Engineer: The target is a retrotransposon Copia-like N-terminal domain-containing protein from Pentapetalae, possibly just one domain of it: MLTNTMASSAPVPTNLHSHASSVPLLNGTNFSEWRENVEFTLGVLDLDLALTSEKPPELNDKSTKEDKELHKLWEKSNRLSLMFMRMTISANIKSSLLQRN

The starting design is a 92-residue minibinder: MSPEEALPPFLEALRRGDLEGAIRTLLALLRAIVEEQRRRGGDRRRVDAKERAVREAEREAERVLPTGDSEAAFEALVAALRQLFRIMPSSQ

Predicted starting complex, target first:
């Protein structure tokens, strides 16, 4: 968290892990349910910017204050939404996928 | 291939724990969705943005899969799953 969005030392919502536990874990039989719950929860947490939009253009000497603010918001959303989604994948599926080789 | 035809292979790869298969079939699903939306004449800017999202996921998989690094491949799968939300209509 010397960077913007590290999990343990910055304003990561303290309830991110508890919200992840309320989403059904992704498996091969619940894709639609999983998708709906992820989309809803990240929208409620205001972390869906990086899900619904691509990374803003690179900052440069001409970047405005608004450009810099958007970059910060997008990068926070990007990091935290990926962290959230990672937590919603079933531990059994994750273990199997990593050992398949 | 239609999105309806592309989804079951992805779900099956997930069920059997086939990481490379899950990535490849997910990419095929994403591509099928964008191609269907382009054929239906959707807003060009929106479809082009979705095309970029699919290409981003495809590039990452091409970089990662040859390495044999399963942790990197898992992260690529997660990132490709996130691209679904940019590509698919809202599920509300």
């Amino acid at each position: 968290m010397l960077t913007n969005t590290m999990a343990s030392s910055a304003p990561v919502p303290t309830n991110l892990h508890s919200h992840a536990s309320s989403v059904p874990l992704l498996n091969g039989t619940n894709f639609s349910e999983w998708r709906e719950n992820v989309e809803f929860t990240l929208g409620v947490l205001d972390l869906d910017l990086a899900l619904t939009s691509e990374k803003p253009p690179e900052l440069n000497d001409k970047s405005t204050k608004e450009d810099k603010e958007l970059h910060k918001l997008w990068e926070k959303s990007n990091r935290l939404s990926l962290m959230f989604m990672r937590m919603t994948i079933s531990a059994n599926i994750k273990s199997s996928l990593l050992q398949r080789n | 291939m239609s999105p309806e035809e592309a989804l079951p292979p992805f779900l099956e790869a997930l069920r059997r724990g086939d990481l490379e298969g899950a990535i490849r079939t997910l990419l095929a699903l994403l591509r099928a969705i964008v191609e269907e939306q382009r054929r239906r004449g959707g807003d060009r800017r929106r479809v082009d943005a979705k095309e970029r999202a699919v290409r981003e996921a495809e590039r990452e998989a091409e970089r990662v899969l040859p390495t044999g690094d399963s942790e990197a491949a898992f992260e690529a799968l997660v990132a490709a799953l996130r691209q679904l939300f940019r590509i698919m209509p809202s599920s509300q």

How does it sit?

Analyst: Mainly on its first and fourth helices. Binder L7, F10, L11 and L84 gather around target F31. Along helix 4, binder F74 lies against target I89, K94 and L97, L81 meets target W34, and R82 and F85 reach target L51 and M85. Salt bridges flank these nonpolar contacts. Every structure and outcome here comes from computation, with nothing measured in an assay.

Engineer: True or false: with E20N/R52M, the binder no longer binds as well as the starting design.

Analyst: True, it is predicted to bind less well. Binder E20 forms a salt bridge with target R100, and binder R52 with target E54. Neither neutral replacement keeps a steady contact. Lost charge pairing is the likely cost, though the two shares can't be separated.

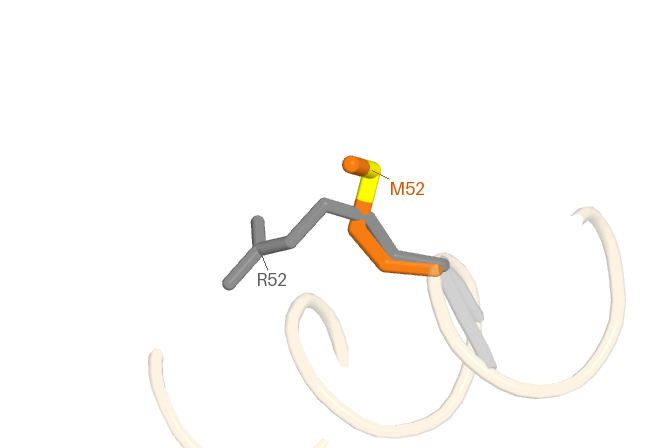
Binder R52M, with no target residue near enough to draw; in close-ups, old side chains are gray, new ones orange and target residues blue. In every panel, a dashed line is a polar contact in that particular model; some don't hold up in repeat predictions, and the text doesn't count them.

Engineer: Would I33L hurt how this binder sticks to the target?

Analyst: No, likely no real effect. Neither side chain at this helix 2 position makes steady contact with the target, and their chemistry is similar. Two polar contacts elsewhere disappear without evident cost. The starting design remains the running best.

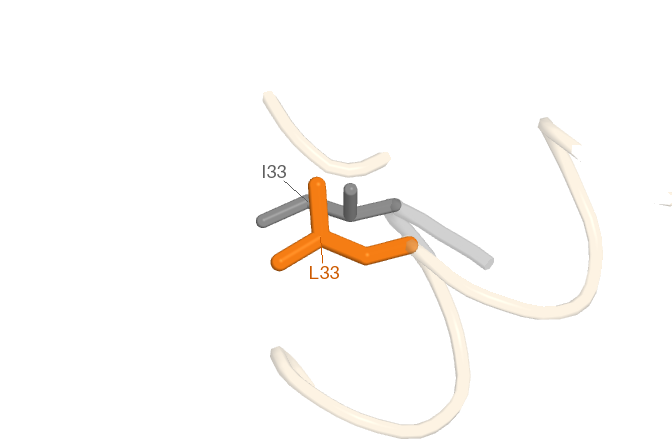
Binder I33L, with no target residue close enough to show.

Engineer: Does L14G/R82M strengthen binding?

Analyst: No, predicted binding gets far weaker, and the variant has no reliable placement. In the running best, binder L14 touches target L26, while R82 lies along target L51, L82 and M85 and hydrogen-bonds to N78. Glycine removes a side chain and can loosen a helix; methionine lacks arginine's polar tip. Either could be responsible.

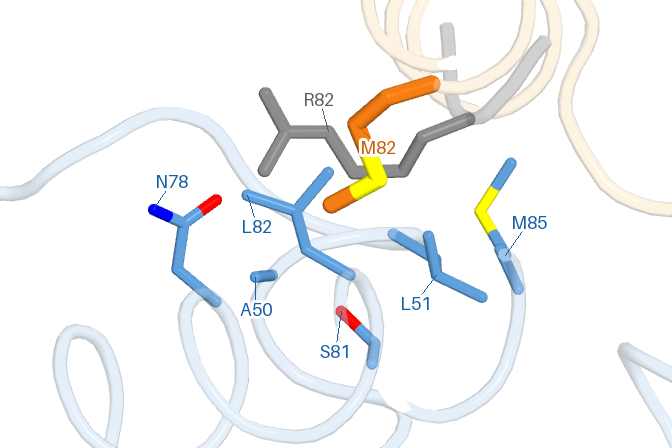
Binder R82M among target A50, L51, N78, S81, L82 and M85.

Engineer: I'm worried E75A/M88K might wreck binding. Should I be?

Analyst: Yes, binding is predicted to worsen sharply, again without a trustworthy pose. Binder E75 pairs with target R86, and M88 rests against target R35. Alanine cannot form that salt bridge, and lysine would bring positive charge beside an arginine, so both changes are suspects.

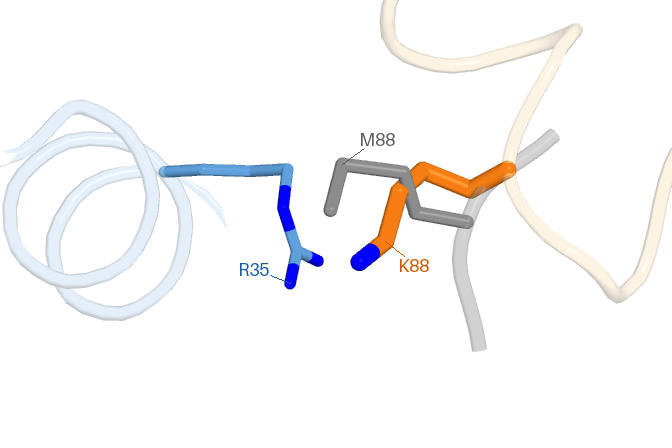
Binder M88K beside target R35.

Engineer: Could L29F boost the binder's grip?

Analyst: Yes, it likely boosts binding, and it becomes the running best. Binder L29, in helix 2, has no steady target contact, whereas phenylalanine reaches target F31. Binder L84 also picks up target R35. The larger ring probably fills out the nonpolar cluster around F31.

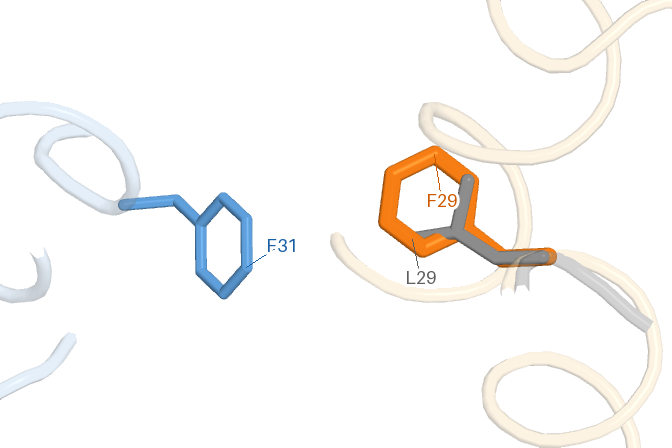
Binder L29F with target F31.

Engineer: Thinking about S70N/R86A on top of that. Worth it?

Analyst: Probably not; binding is predicted to fall. Binder N70 sits more fully against target L98 than serine does. But binder R86 hydrogen-bonds to the backbone of target A50 and S53 and lies against T52, while alanine only grazes L51. Losing that hold on the target's loop plausibly outweighs any gain.

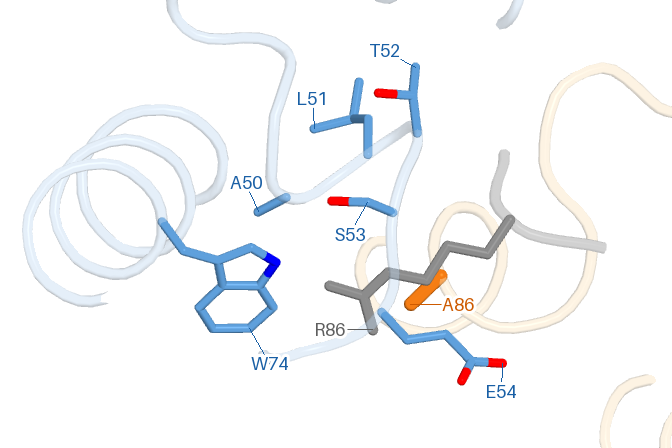
Binder R86A by the target loop from A50 to E54, with target W74.

Engineer: True or false: with L7V, the binder no longer matches the running best.

Analyst: True, it is predicted to bind far less well. Binder L7, in helix 1, touches target F31, and the shorter valine has no steady contact. Binder R15 also loses its hydrogen bond to the backbone of target G28. This is a lone change, so leucine matters here, probably for its reach and perhaps because it suits a helix better.

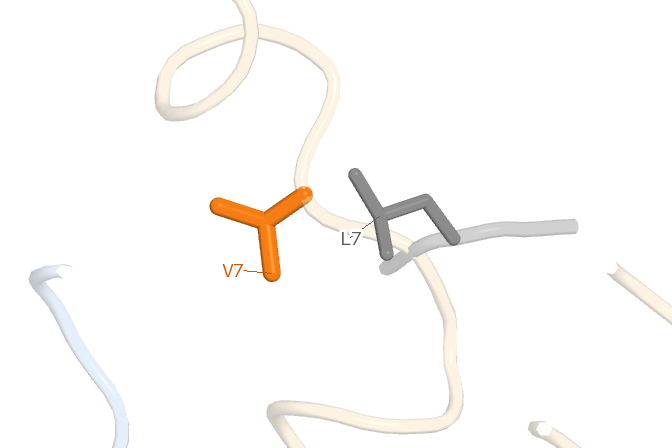
Binder L7V, with no target residue within drawing range.

Engineer: Would L11I/L84F hurt?

Analyst: Yes, it's predicted to hurt. Binder position 11 trades target F31 for G28, while F84 touches target F31 and R35 just as leucine does. Binder F29 loses its contact with F31 too. The new shapes may disturb the fit around that ring, so adding an aromatic residue nearby is no guarantee of improvement.

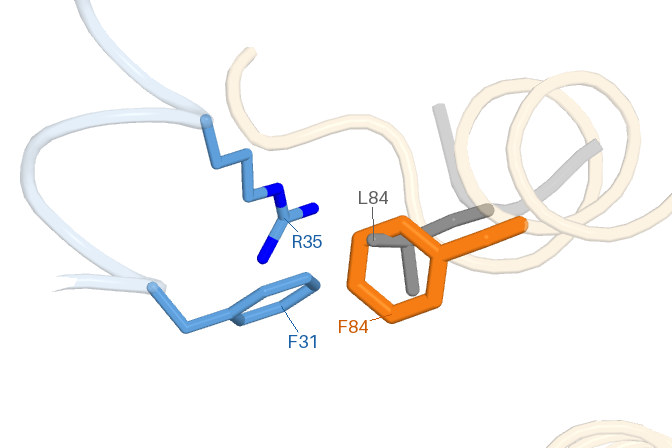
Binder L84F with target F31 and R35.

Engineer: Does F74E/R86G strengthen binding?

Analyst: No, modelled binding gets weaker. Binder F74 spans target R86, I89, K94 and L97, but glutamate only brushes K94. Binder G86 gives up arginine's hydrogen bonds and hardly reaches target L51. Both ends of helix 4 lose contacts, and an acid seems a poor substitute for the ring despite the basic residues nearby.

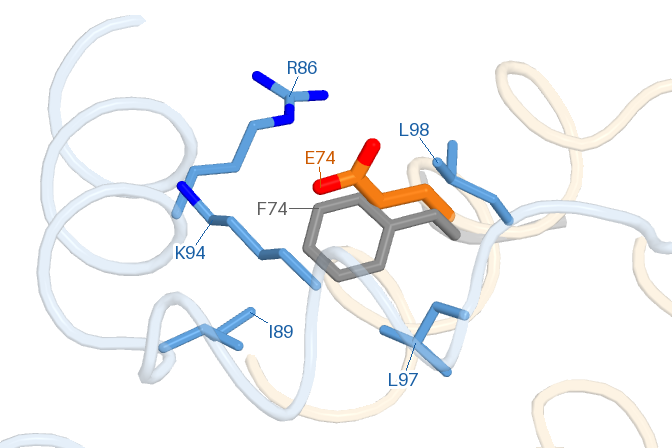
Binder F74E with target R86, I89, K94, L97 and L98.

Engineer: Should I worry about L14I/R82E?

Analyst: Yes, binding is predicted to worsen greatly, and no dependable pose emerges. Isoleucine reshapes the binder residue that meets target L26. Glutamate shortens binder position 82 and reverses its charge beside target L51, L82 and M85. That looks the harsher change, but the pair can't prove it.

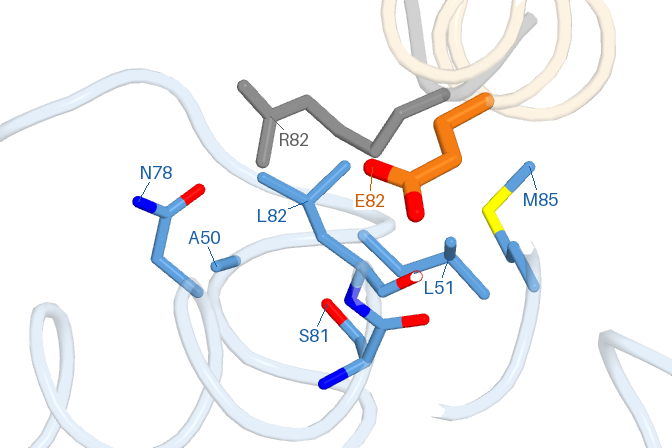
Binder R82E near target A50, L51, N78, S81, L82 and M85.

Engineer: Could L26F/R82K improve binding?

Analyst: Yes, a gain is likely, and both changes join L29F in the running best. Binder position 26, in helix 2, goes from no steady contact to touching target F31. Binder K82 keeps arginine's nonpolar contacts and its hydrogen bond to target N78, and adds one to the backbone of A50. Binder R86 meanwhile loses its bonds to target A50 and S53 but gains a backbone bond with L51. Either change could drive the improvement.

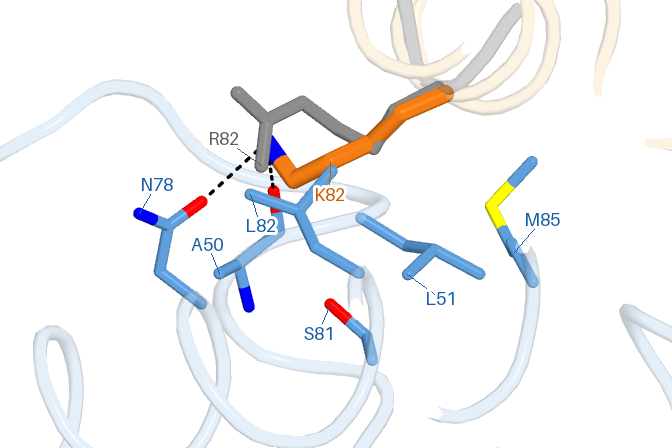
Binder R82K with target A50, L51, N78, S81, L82 and M85.

Engineer: What about L81W/R86V? Worth it?

Analyst: Probably not; a steep fall in binding is predicted, with no credible placement. Binder L81 sits against target W34 in the middle of the interface, where tryptophan may be too bulky. Valine at binder position 86 would also lack arginine's reach toward target T52 and E54.

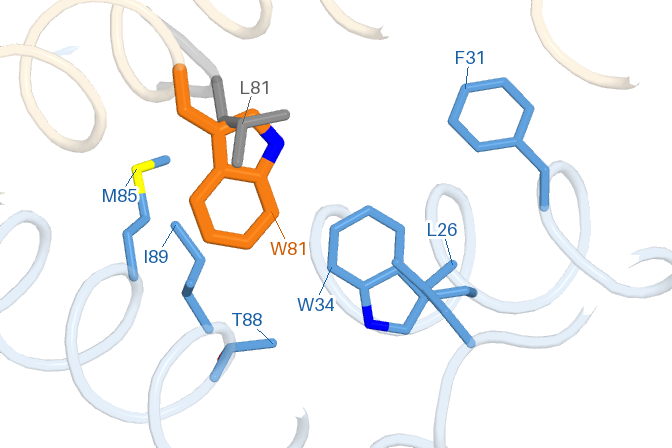
Binder L81W among target L26, F31, W34, M85, T88 and I89.

Engineer: True or false: L81Q/P89N binds less well than the running best.

Analyst: True, far less well in the prediction, and the pose is uncertain. Binder P89 only skims target R35 and E39, so suspicion falls more on putting polar glutamine against target W34. Replacing proline could still alter the binder's tail.

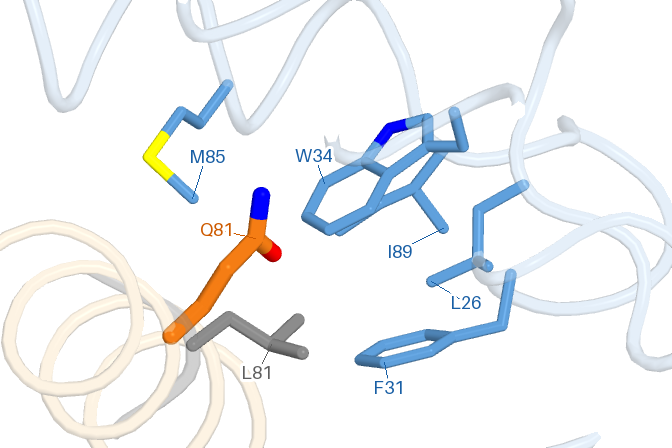
Binder L81Q among target L26, F31, W34, M85 and I89.

Engineer: Would F26Y/E75D hurt?

Analyst: No, it should actually help, and this variant becomes the running best. Binder Y26 keeps the contact with target F31, and the shorter D75 keeps the salt bridge with target R86. Binder F74 gains target I93 and V78 gains target M85, while binder L11 loses F31. Helix 4 may settle more snugly, but the contacts don't clearly explain the gain.

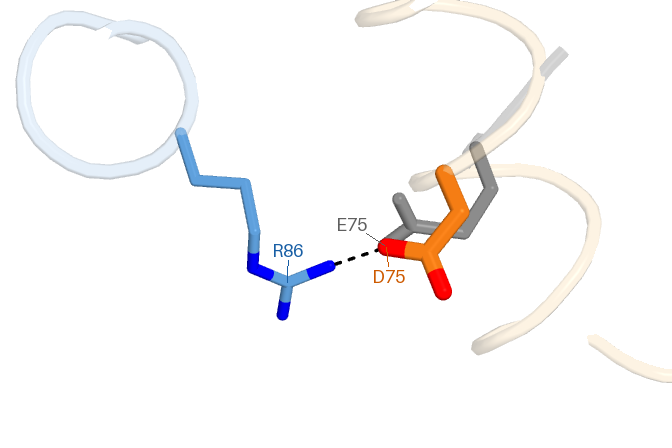
Binder E75D with target R86.

Engineer: Does K82W/M88N strengthen binding?

Analyst: No, predicted binding gets weaker. Binder W82 keeps the nonpolar neighbours and hydrogen-bonds to target S81, but loses lysine's bonds to target A50 and N78. Binder N88 keeps a backbone bond to target R35 without methionine's packing against it. Either loss could account for the drop.

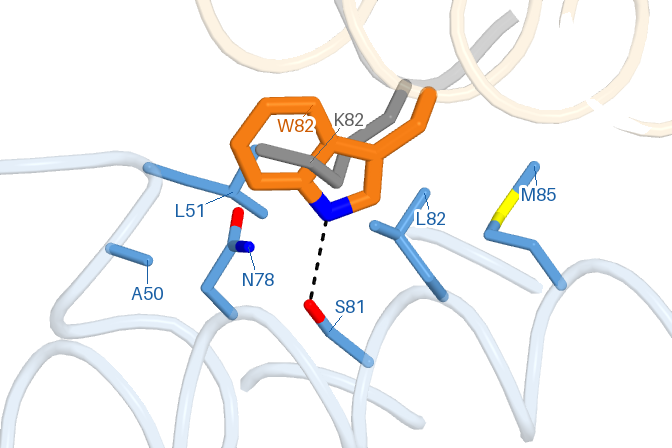
Binder K82W with target A50, L51, N78, S81, L82 and M85.

Engineer: I'm uneasy about R15Q/F85W. Should I be?

Analyst: Yes, binding is predicted to worsen. Binder Q15 still touches target G28 but loses arginine's hydrogen bond to its backbone. Binder W85 keeps target R35, V38, E39 and L51, adds W34 and M85, and hydrogen-bonds to E39. The lost bond or the extra bulk may be to blame; a broader footprint doesn't ensure a better design.

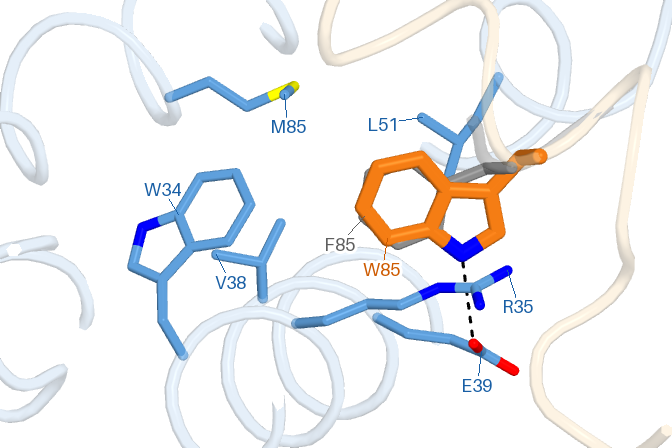
Binder F85W with target W34, R35, V38, E39, L51 and M85.

Engineer: Which design comes out best overall?

Analyst: The one with L26Y/L29F/E75D/R82K relative to the start. Its predicted binding is far better, and its modelled interface is confident: MSPEEALPPFLEALRRGDLEGAIRTYLAFLRAIVEEQRRRGGDRRRVDAKERAVREAEREAERVLPTGDSEAAFDALVAALKQLFRIMPSSQ

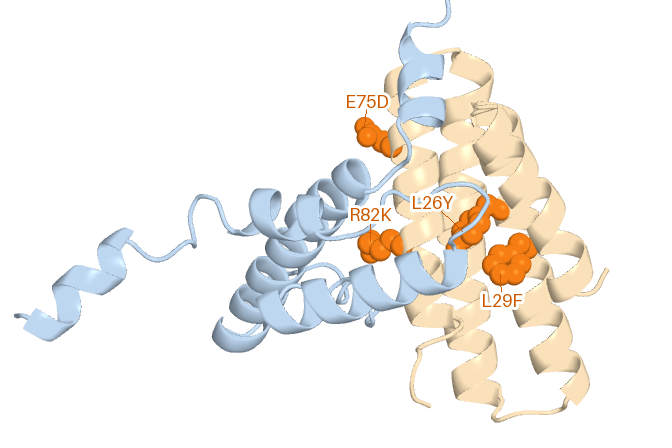
The final complex, with the target pale blue, the binder pale orange and side chains that differ from the start as orange spheres.

Engineer: So what does this target want from a binder?

Analyst: The predictions favor a close nonpolar fit around target F31, with leucine at binder position 7 and aromatic rings at 26 and 29. Single changes support L7 and F29; the other preferences are inferred from pairs.

On binder helix 4, they favor F74 against target I89, I93 and K94, L81 against target W34, and F85 across target V38 and L51. Position 75 suits an acid facing target R86. Position 82 suits a long, slim, basic side chain that passes target L51, L82 and M85 and hydrogen-bonds to N78, with lysine in the best design. Around the edges, keep binder L14 by target L26, R15 by G28, M88 by R35, and R52 and R86 by the loop carrying target E54.

They argue against shortening binder L7 or R86, removing salt bridges, putting polar residues at 74 or 81, and adding bulk at 81, 82, 84 or 85, where the existing side chains already reach the target.